User: How can a small helical binder cover a site that mixes greasy side chains with exposed acids and backbone? The target is a DUF2116 family Zn-ribbon domain-containing protein from Flavobacteriia.

Target sequence: MSSICKNCGTVIRGRVDKKYCDDSCRSSYHNNKYGDVTRTMRSTHRLLRRNWKILSHYYNNGATEVSYGLLHSEGFIPEYVTGVIVNESTVKYRCYEYTFEIDNEGCIHIDAGYEGY

Starting binder: SEEEEEREVEIYATFLAHMARLALRVSGIEMSRERLLKMFKRLAKKYGPQKAIRLFFEEIRKMIAENQ

A model of the two together, with the target as the first chain:
């Protein structure tokens, strides 16, 4: 039984444990698969870091109650958080050591916790 | 102006829809931002914006609790 190249799908003759036609196919497979994931991870990290910087700025300057308009103007991207905590009375969002929640007046309250920084 | 207020409400409602979608998604519930936006706007039109925020997140938490 011949094996199939993981990259191009061509039949490979030879050893049954051979997974690629040649070094070129092997490199292409890994570059395509892991390169896309790595790029996604870097992009995600960059956006999380931007949100972190914004929260850090307001928290450390004592402005722990902020309008969304201000966060929006700073480039805050709501979908990039590291956690969501839901309980009976609140929903909290985490970006690394910072948490924020939306109060009934529509303001954003920023607090800090620790999670290994 | 009336147009400026509507724009500000739209921006804020979009934010709330994003946040609600995140809470639903981590709880295993898929719901589009568009449906969440319409839900909030309906509440805001009927009850006013401040009460709508409270009711909106109460409904989100209810959906999460019922899914668990």
């Amino acid at each position: 039984m011949s094996s199939i190249c993981k990259n191009c799908g061509t039949v490979i003759r030879g050893r049954v444990d051979k997974k690629y036609c040649d070094d070129s196919c092997r490199s292409s497979y890994h570059n395509n698969k892991y390169g896309d994931v790595t790029r996604t991870m870097r992009s995600t990290h960059r956006l999380l870091r931007r949100n972190w910087k914004i929260l850090s700025h307001y928290y450390n300057n004592g402005a722990t109650e902020v309008s969304y308009g201000l966060l929006h103007s700073e480039g805050f991207i709501p979908e990039y958080v590291t956690g969501v905590i839901v309980n009976e009375s609140t929903v909290k969002y985490r970006c690394y050591e910072y948490t924020f929640e939306i109060d009934n007046e529509g303001c954003i309250h920023i607090d800090a916790g620790y999670e290994g920084y | 102006s009336e147009e400026e207020e509507e724009r500000e409400v739209e921006i804020y409602a979009t934010f709330l829809a994003h946040m609600a979608r995140l809470a639903l998604r981590v709880s295993g519930i898929e719901m589009s931002r568009e449906r969440l936006l319409k839900m909030f706007k309906r509440l805001a039109k009927k009850y006013g914006p401040q009460k709508a925020i409270r009711l909106f997140f109460e409904e989100i938490r209810k959906m999460i609790a019922e899914n668990q």

Advisor: It has to bury nonpolar surface while leaving polar groups with partners or water. Initially, binder helix 1 lies across the target's Tyr68, Pro78, Glu79, Tyr93 and Ile102, while helix 3 reaches target Val86, Ile102 and nearby loops. All structures and binding outcomes here are computed, and none has been measured.

User: The first round changes binder Leu22 to Arg, Gln50 to Arg and Arg54 to Lys. Leu22 rests on target Glu79 and Tyr93, Gln50 grazes target Asn104 and Glu105, and Arg54 meets that same asparagine. Is binding gained or reduced?

Advisor: Reduced, by prediction, so the starting design remains the baseline. No reliable binding pose emerges, and the three mutations cannot be judged separately.

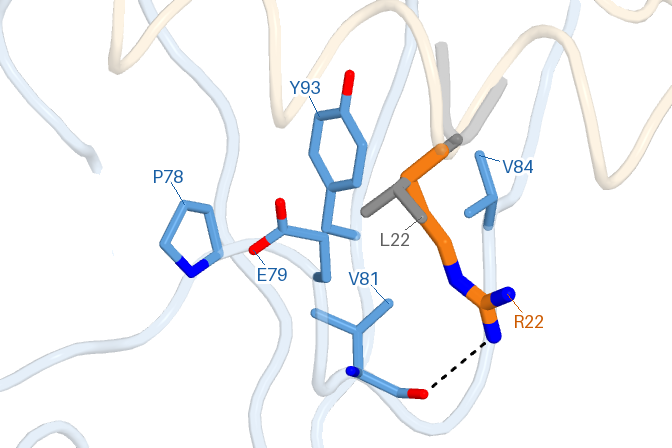
Leu22 to Arg near target Glu79 and Tyr93, with the old side chain gray, the new one orange and target residues blue. Dashes in these pictures mark polar contacts in a single prediction; the description keeps to bonds found in a majority of the models.

User: Phe15, in helix 1, sits among target Tyr68, Pro78, Ile102 and Ile108. How would you rate Phe15 to Val?

Advisor: Harmful, most likely, and the model cannot place the binder with confidence. Valine is probably too short to fill the hydrophobic hollow that the ring occupies.

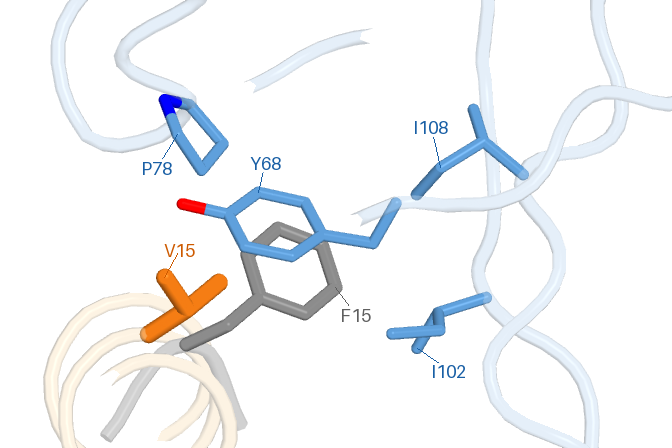
Phe15 to Val among target Tyr68, Pro78, Ile102 and Ile108.

User: Would Leu22 to Trp, replacing the leucine against target Glu79 and Tyr93, outcompete the baseline?

Advisor: No, it is predicted to lose, and its pose is uncertain. A broad, rigid indole may fit poorly beside the acidic loop.

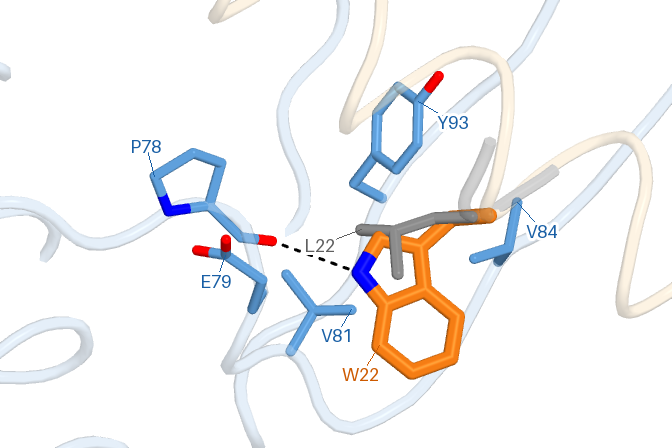
Leu22 to Trp near target Glu79, Val81 and Tyr93.

User: Take Met19 to Asp, Arg21 to Lys and Phe57 to Tyr. Met19 contacts target Pro78, Tyr93, Phe100 and Ile102, and its backbone hydrogen-bonds to Tyr93. Arg21 brushes target Glu79, and Phe57 leans on target Ile102. Can this variant out-bind the baseline?

Advisor: No, it falls short in the prediction, with no dependable pose. Burying a carboxylate in methionine's nonpolar pocket is the likeliest cost, though the other mutations may contribute.

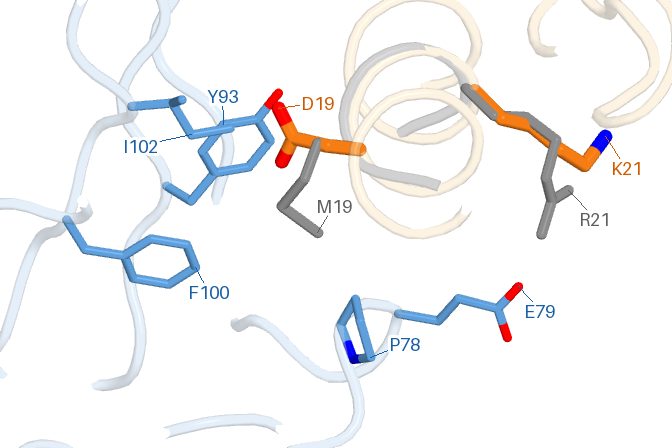
Met19 to Asp and Arg21 to Lys, laid onto the earlier design's pose, near target Glu79, Tyr93 and Phe100.

User: Met19 to Glu, in that pocket, comes with Phe57 to Trp, beside target Ile102. Gain, loss or no change?

Advisor: A predicted loss, again without a trustworthy pose. Glutamate is closer to methionine in length but still charged. The bulkier tryptophan could also be responsible.

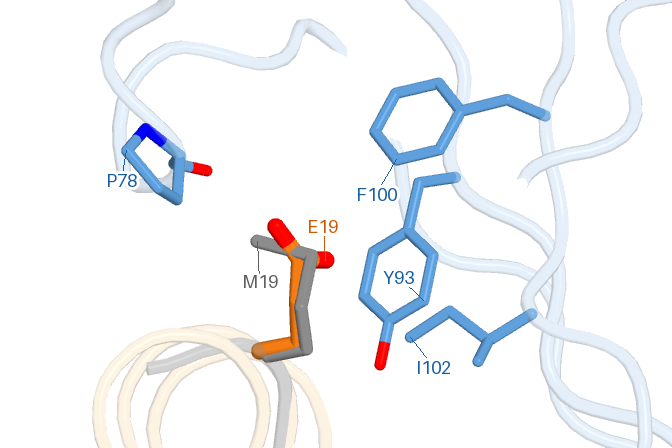
Met19 to Glu, laid onto the earlier design's pose, among target Pro78, Tyr93, Phe100 and Ile102.

User: His18, in helix 1, touches and hydrogen-bonds to target Glu79. Is binding gained or reduced with His18 to Arg?

Advisor: Gained, the model says, and this becomes the baseline. Arg18 forms a salt bridge with Glu79 and also lies against target Pro78. Both its charge and its longer hydrocarbon stem could help.

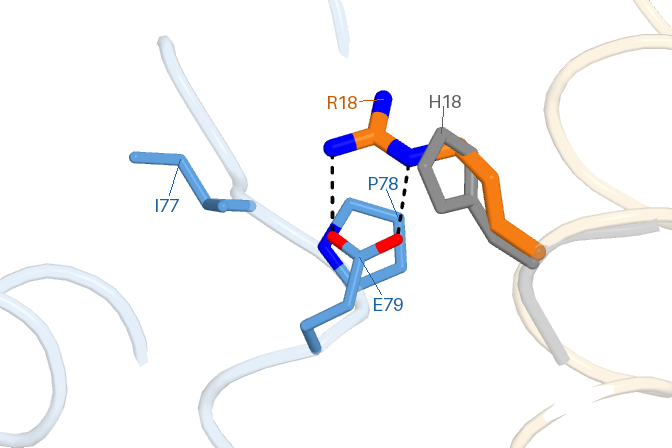
His18 to Arg beside target Pro78 and Glu79.

User: Leu16 touches target Ile102, while Ala23 just reaches target Val84, Val86, Val91 and Tyr93. Rate Leu16 to Trp with Ala23 to Tyr.

Advisor: Very harmful, most likely; no convincing complex is predicted. Either large ring could crowd the interface, particularly where alanine faces the target's strands.

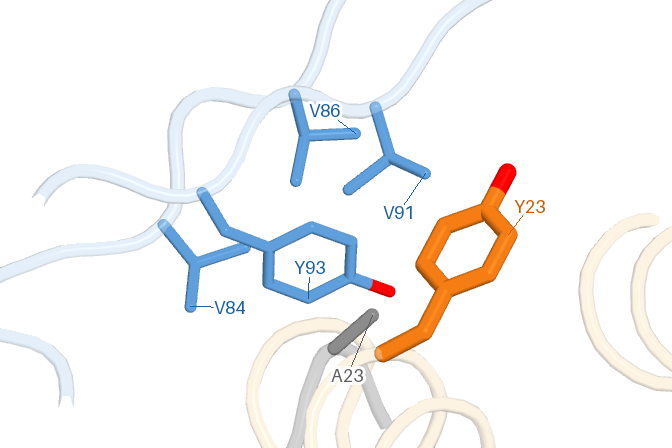
Ala23 to Tyr facing target Val84, Val86, Val91 and Tyr93.

User: Would Leu16 to Tyr alone, at that contact with target Ile102, outcompete the baseline?

Advisor: No, it is expected to lose. Tyr16 keeps the Ile102 contact and adds a hydrogen bond to the backbone of target Gly106, so contacts don't explain the result. The new bond may not repay the cost of stripping water from the hydroxyl.

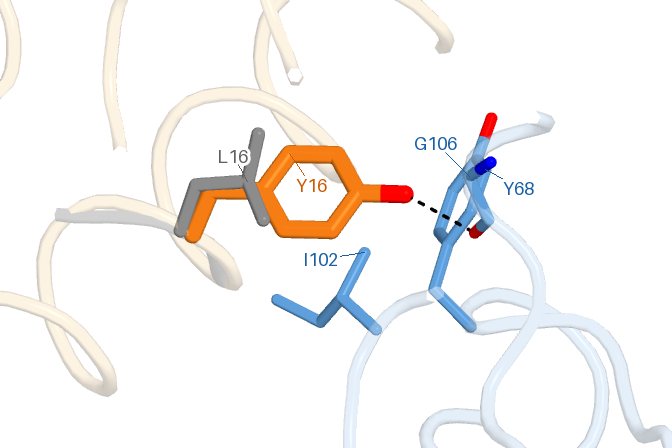
Leu16 to Tyr near target Tyr68, Ile102 and Gly106.

User: Arg18 pairs with target Glu79 and touches Pro78; Leu22 meets target Glu79 and Tyr93. Can Arg18 to Asp with Leu22 to Tyr out-bind the baseline?

Advisor: No, its predicted binding falls far short, and the pose is unresolved. Aspartate would trade attraction to Glu79 for repulsion, and tyrosine may share tryptophan's difficulty at position 22.

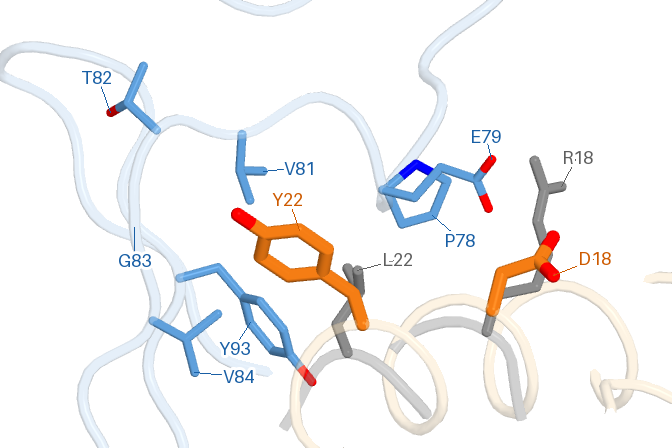
Arg18 to Asp and Leu22 to Tyr near target Pro78, Glu79 and Tyr93.

User: Arg61, in helix 3, hydrogen-bonds to the backbone of target Glu88 and lies along Ser89, Thr90 and Val91. Gain, loss or no change from Arg61 to His?

Advisor: A computed loss. His61 retains only target Ser89 and Thr90, presumably for lack of reach. New contacts from binder Met19 to target Ile108 and binder Ala23 to target Val91 apparently don't compensate.

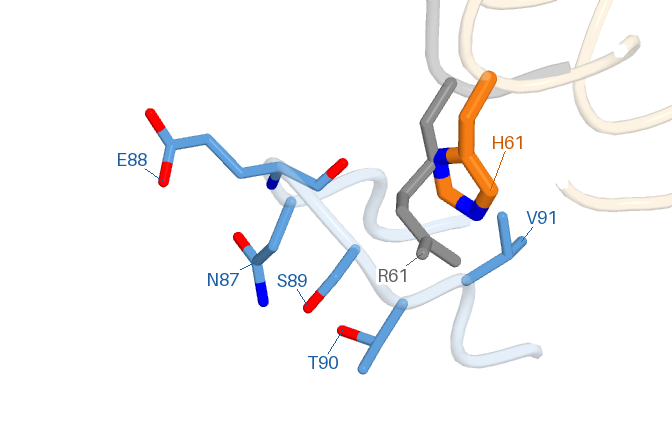
Arg61 to His beside target Glu88, Ser89, Thr90 and Val91.

User: Now Arg18 to Ile with Leu22 to Lys. The arginine holds its salt bridge to target Glu79 beside Pro78, and the leucine touches target Glu79 and Tyr93. Is binding gained or reduced?

Advisor: Gained, by a large predicted margin, and both mutations enter the baseline. Ile18 covers target Pro78 and Glu79, while Lys22 contacts Glu79 and Val81 and hydrogen-bonds to the Glu79 backbone. Binder Ala23 settles against target Val91, though Arg61 lets go of target Glu88, Thr90 and Val91. The pair may divide the work, with isoleucine supplying nonpolar cover and lysine a positive donor, but neither is tested alone.

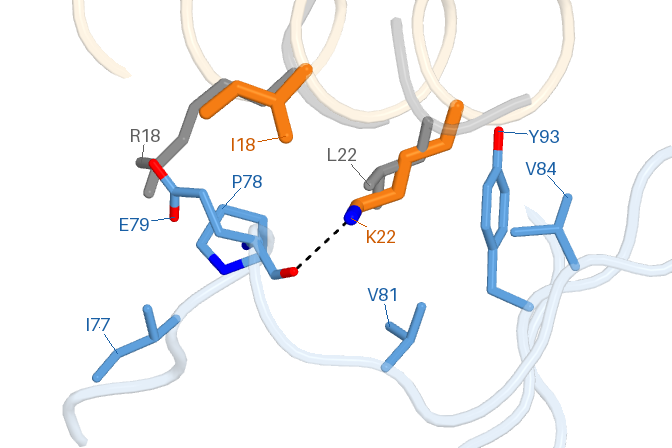
Arg18 to Ile and Leu22 to Lys near target Pro78, Glu79 and Val81.

User: Rate Phe15 to Tyr, in the hollow by target Tyr68 and Ile108, together with Ile64 to Arg, at helix 3's contact with target Val86.

Advisor: Strongly harmful in the prediction, with no credible pose. Both put polar groups against nonpolar surfaces, so either could be costly.

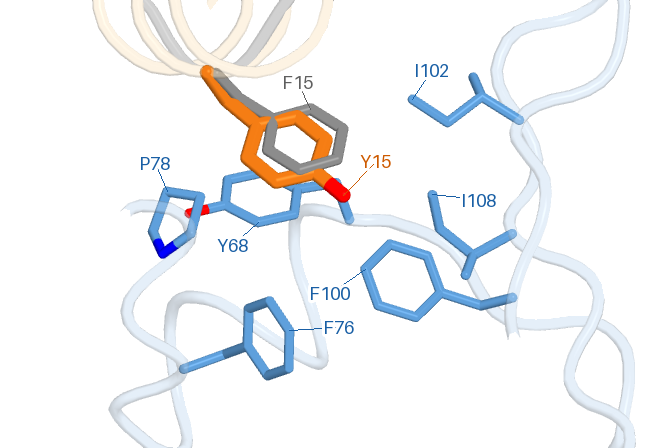
Phe15 to Tyr, laid onto the earlier design's pose, among target Tyr68, Pro78, Ile102 and Ile108.

User: Ile11 now touches target Tyr68 and His72, Phe15 fills its hollow, and Ile53 meets target Glu105 and Gly106. Would Ile11 to Gln, Phe15 to Val and Ile53 to Thr together outcompete the baseline?

Advisor: No, the variant is predicted to lose badly, and its placement is unclear. Val15 is already unfavorable alone, and giving up two isoleucines probably removes more hydrophobic contact.

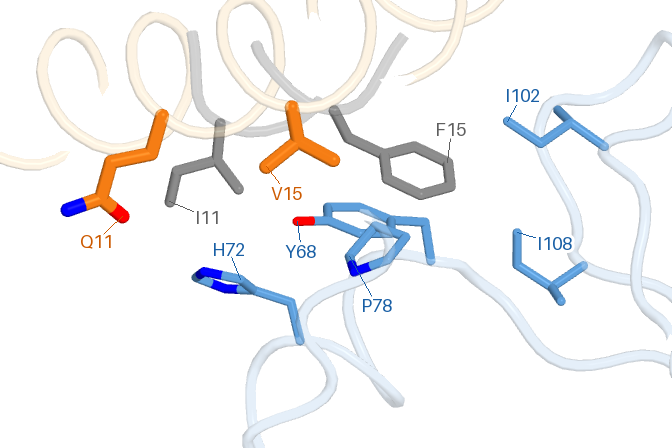
Ile11 to Gln and Phe15 to Val near target Tyr68, His72 and Pro78.

User: Arg35, in helix 2, has no lasting target contact. Can Arg35 to Glu out-bind the baseline?

Advisor: No, the prediction is roughly a tie, and Arg35 stays. Glu35 also sits clear of the target, which probably explains why reversing the charge matters so little.

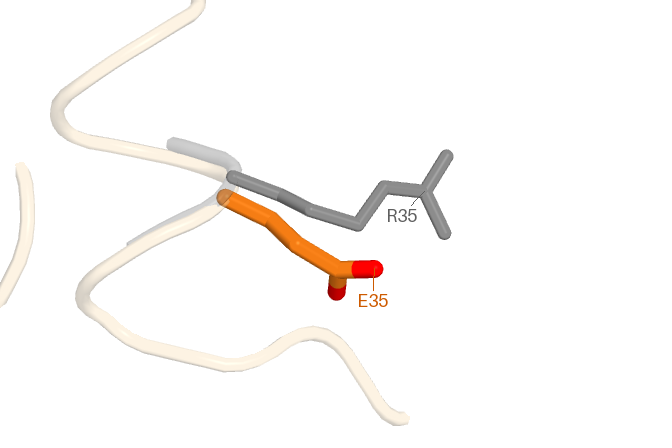
Arg35 to Glu, with no target residue close enough to be drawn.

User: Phe15 to Met alters the contact with target Tyr68, Pro78, Ile102 and Ile108, and Ala23 to Leu alters the one with target Val91. Gain, loss or no change?

Advisor: A large predicted loss, leaving the pose in doubt. Methionine lacks the flat ring and leucine needs more room than alanine, but this round can't separate those effects.

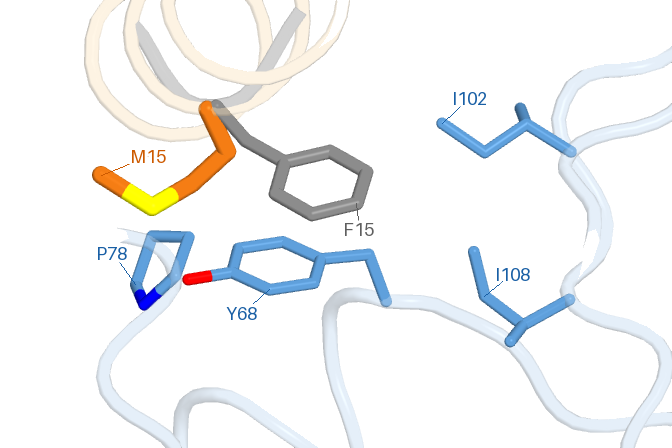
Phe15 to Met, laid onto the earlier design's pose, among target Tyr68, Pro78, Ile102 and Ile108.

User: Ile64 rests on target Val86. Is binding gained or reduced with Ile64 to Val?

Advisor: Reduced, according to the model. Val64 only grazes Val86, suggesting that isoleucine's extra carbon helps close the gap.

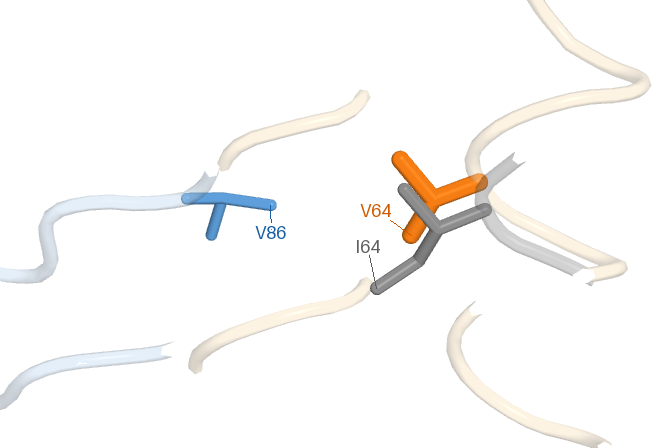
Ile64 to Val beside target Val86.

User: Rate Ile11 to Leu, Ser27 to Val and Ile29 to Leu together. Ile11 contacts target Tyr68 and His72, Ser27 skims target Val86, and Ile29 sits in a loop without steady target contact.

Advisor: Beneficial, by prediction, and all three join the baseline. Their own contacts are essentially unchanged. Elsewhere, binder Gln68 now touches target Glu88 and hydrogen-bonds to its backbone, while Ile64 leaves target Val86. A subtle reseating may be responsible, but no single mutation can take the credit.

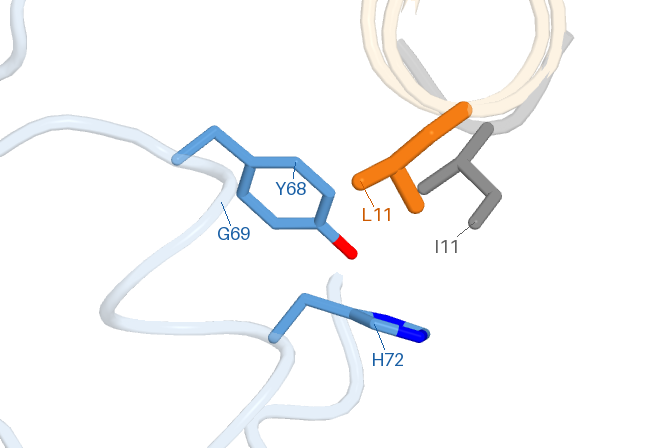
Ile11 to Leu near target Tyr68, Gly69 and His72.

User: Would Ala23 to Leu by itself, against target Val91, outcompete the baseline?

Advisor: No, it is expected to lose heavily, and no firm pose is found. This isolates position 23: the helix probably lies too close to the target's strands to admit a large side chain, consistent with both earlier variants here.

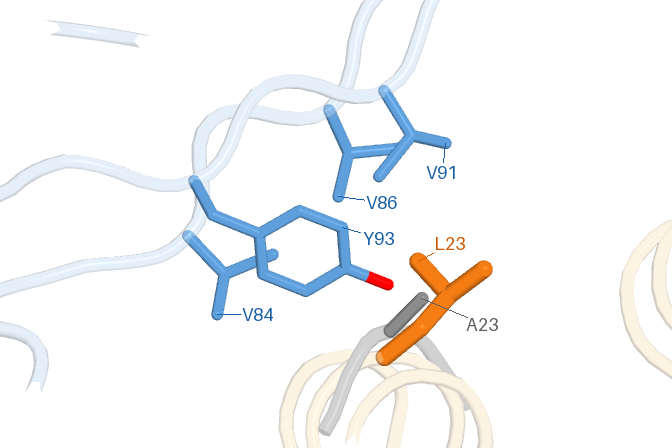
Ala23 to Leu facing target Val84, Val86, Val91 and Tyr93.

User: Phe57, in helix 3, leans on target Ile102. Can Phe57 to Leu out-bind the baseline?

Advisor: Yes, the prediction says it can, and it is kept. Leu57 only brushes target Ile102, Asp103 and Asn104. However, binder Leu16 regains contact with Ile102, and Arg61 hydrogen-bonds to that residue's backbone. Gln50 gives up a hydrogen bond to target Glu105, and Arg61 leaves target Ser89. The smaller side chain may let its neighbors settle more favorably.

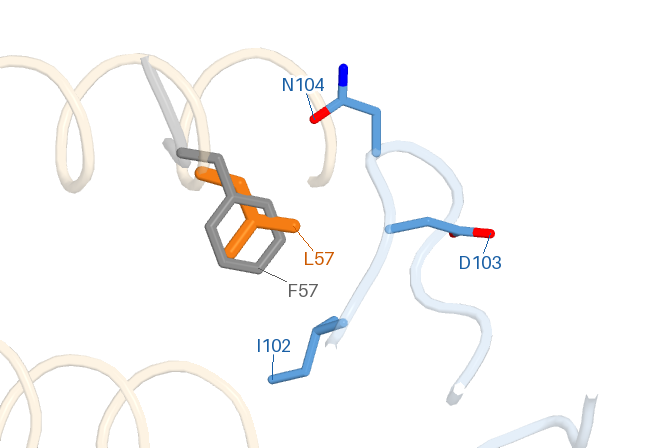
Phe57 to Leu near target Ile102, Asp103 and Asn104.

User: Which design is best overall, and what does this target want?

Advisor: The Leu57 baseline is best, with a confidently modelled interface and far better predicted binding than the start.

Its sequence: SEEEEEREVELYATFLAIMARKALRVVGLEMSRERLLKMFKRLAKKYGPQKAIRLFLEEIRKMIAENQ

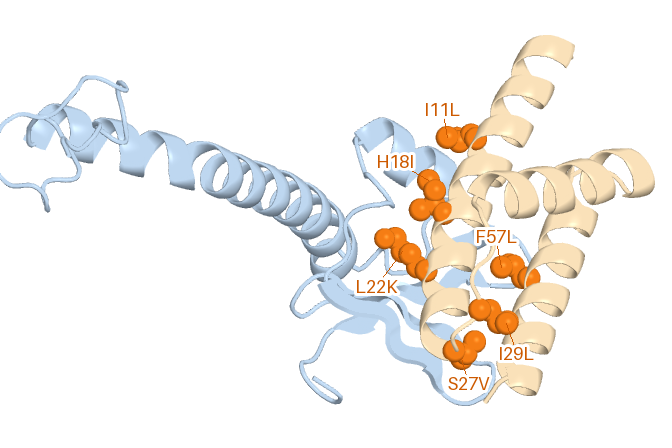
The whole final complex, with the target pale blue, the binder pale orange and side chains that differ from the start as orange spheres.

The predictions favor a hydrophobic face on helix 1. Binder Phe15 and Met19 fill the patch formed by target Tyr68, Pro78, Tyr93, Phe100, Ile102 and Ile108, flanked by Leu11, Tyr12 and Leu16. Small Ala23 and neighboring Val26 fit against the target's strand valines.

Around target Glu79, they favor nonpolar Ile18 paired with Lys22, and binder Arg33 adds a salt bridge in the final model. On helix 3, they prefer leucine to phenylalanine at 57, a long hydrogen-bond donor at 61 and isoleucine over valine at 64.

They argue against shrinking Phe15, enlarging Ala23 or placing large aromatics at 16 and 22. Acids at 18 and 19 also look unfavorable, although they appear only alongside other mutations.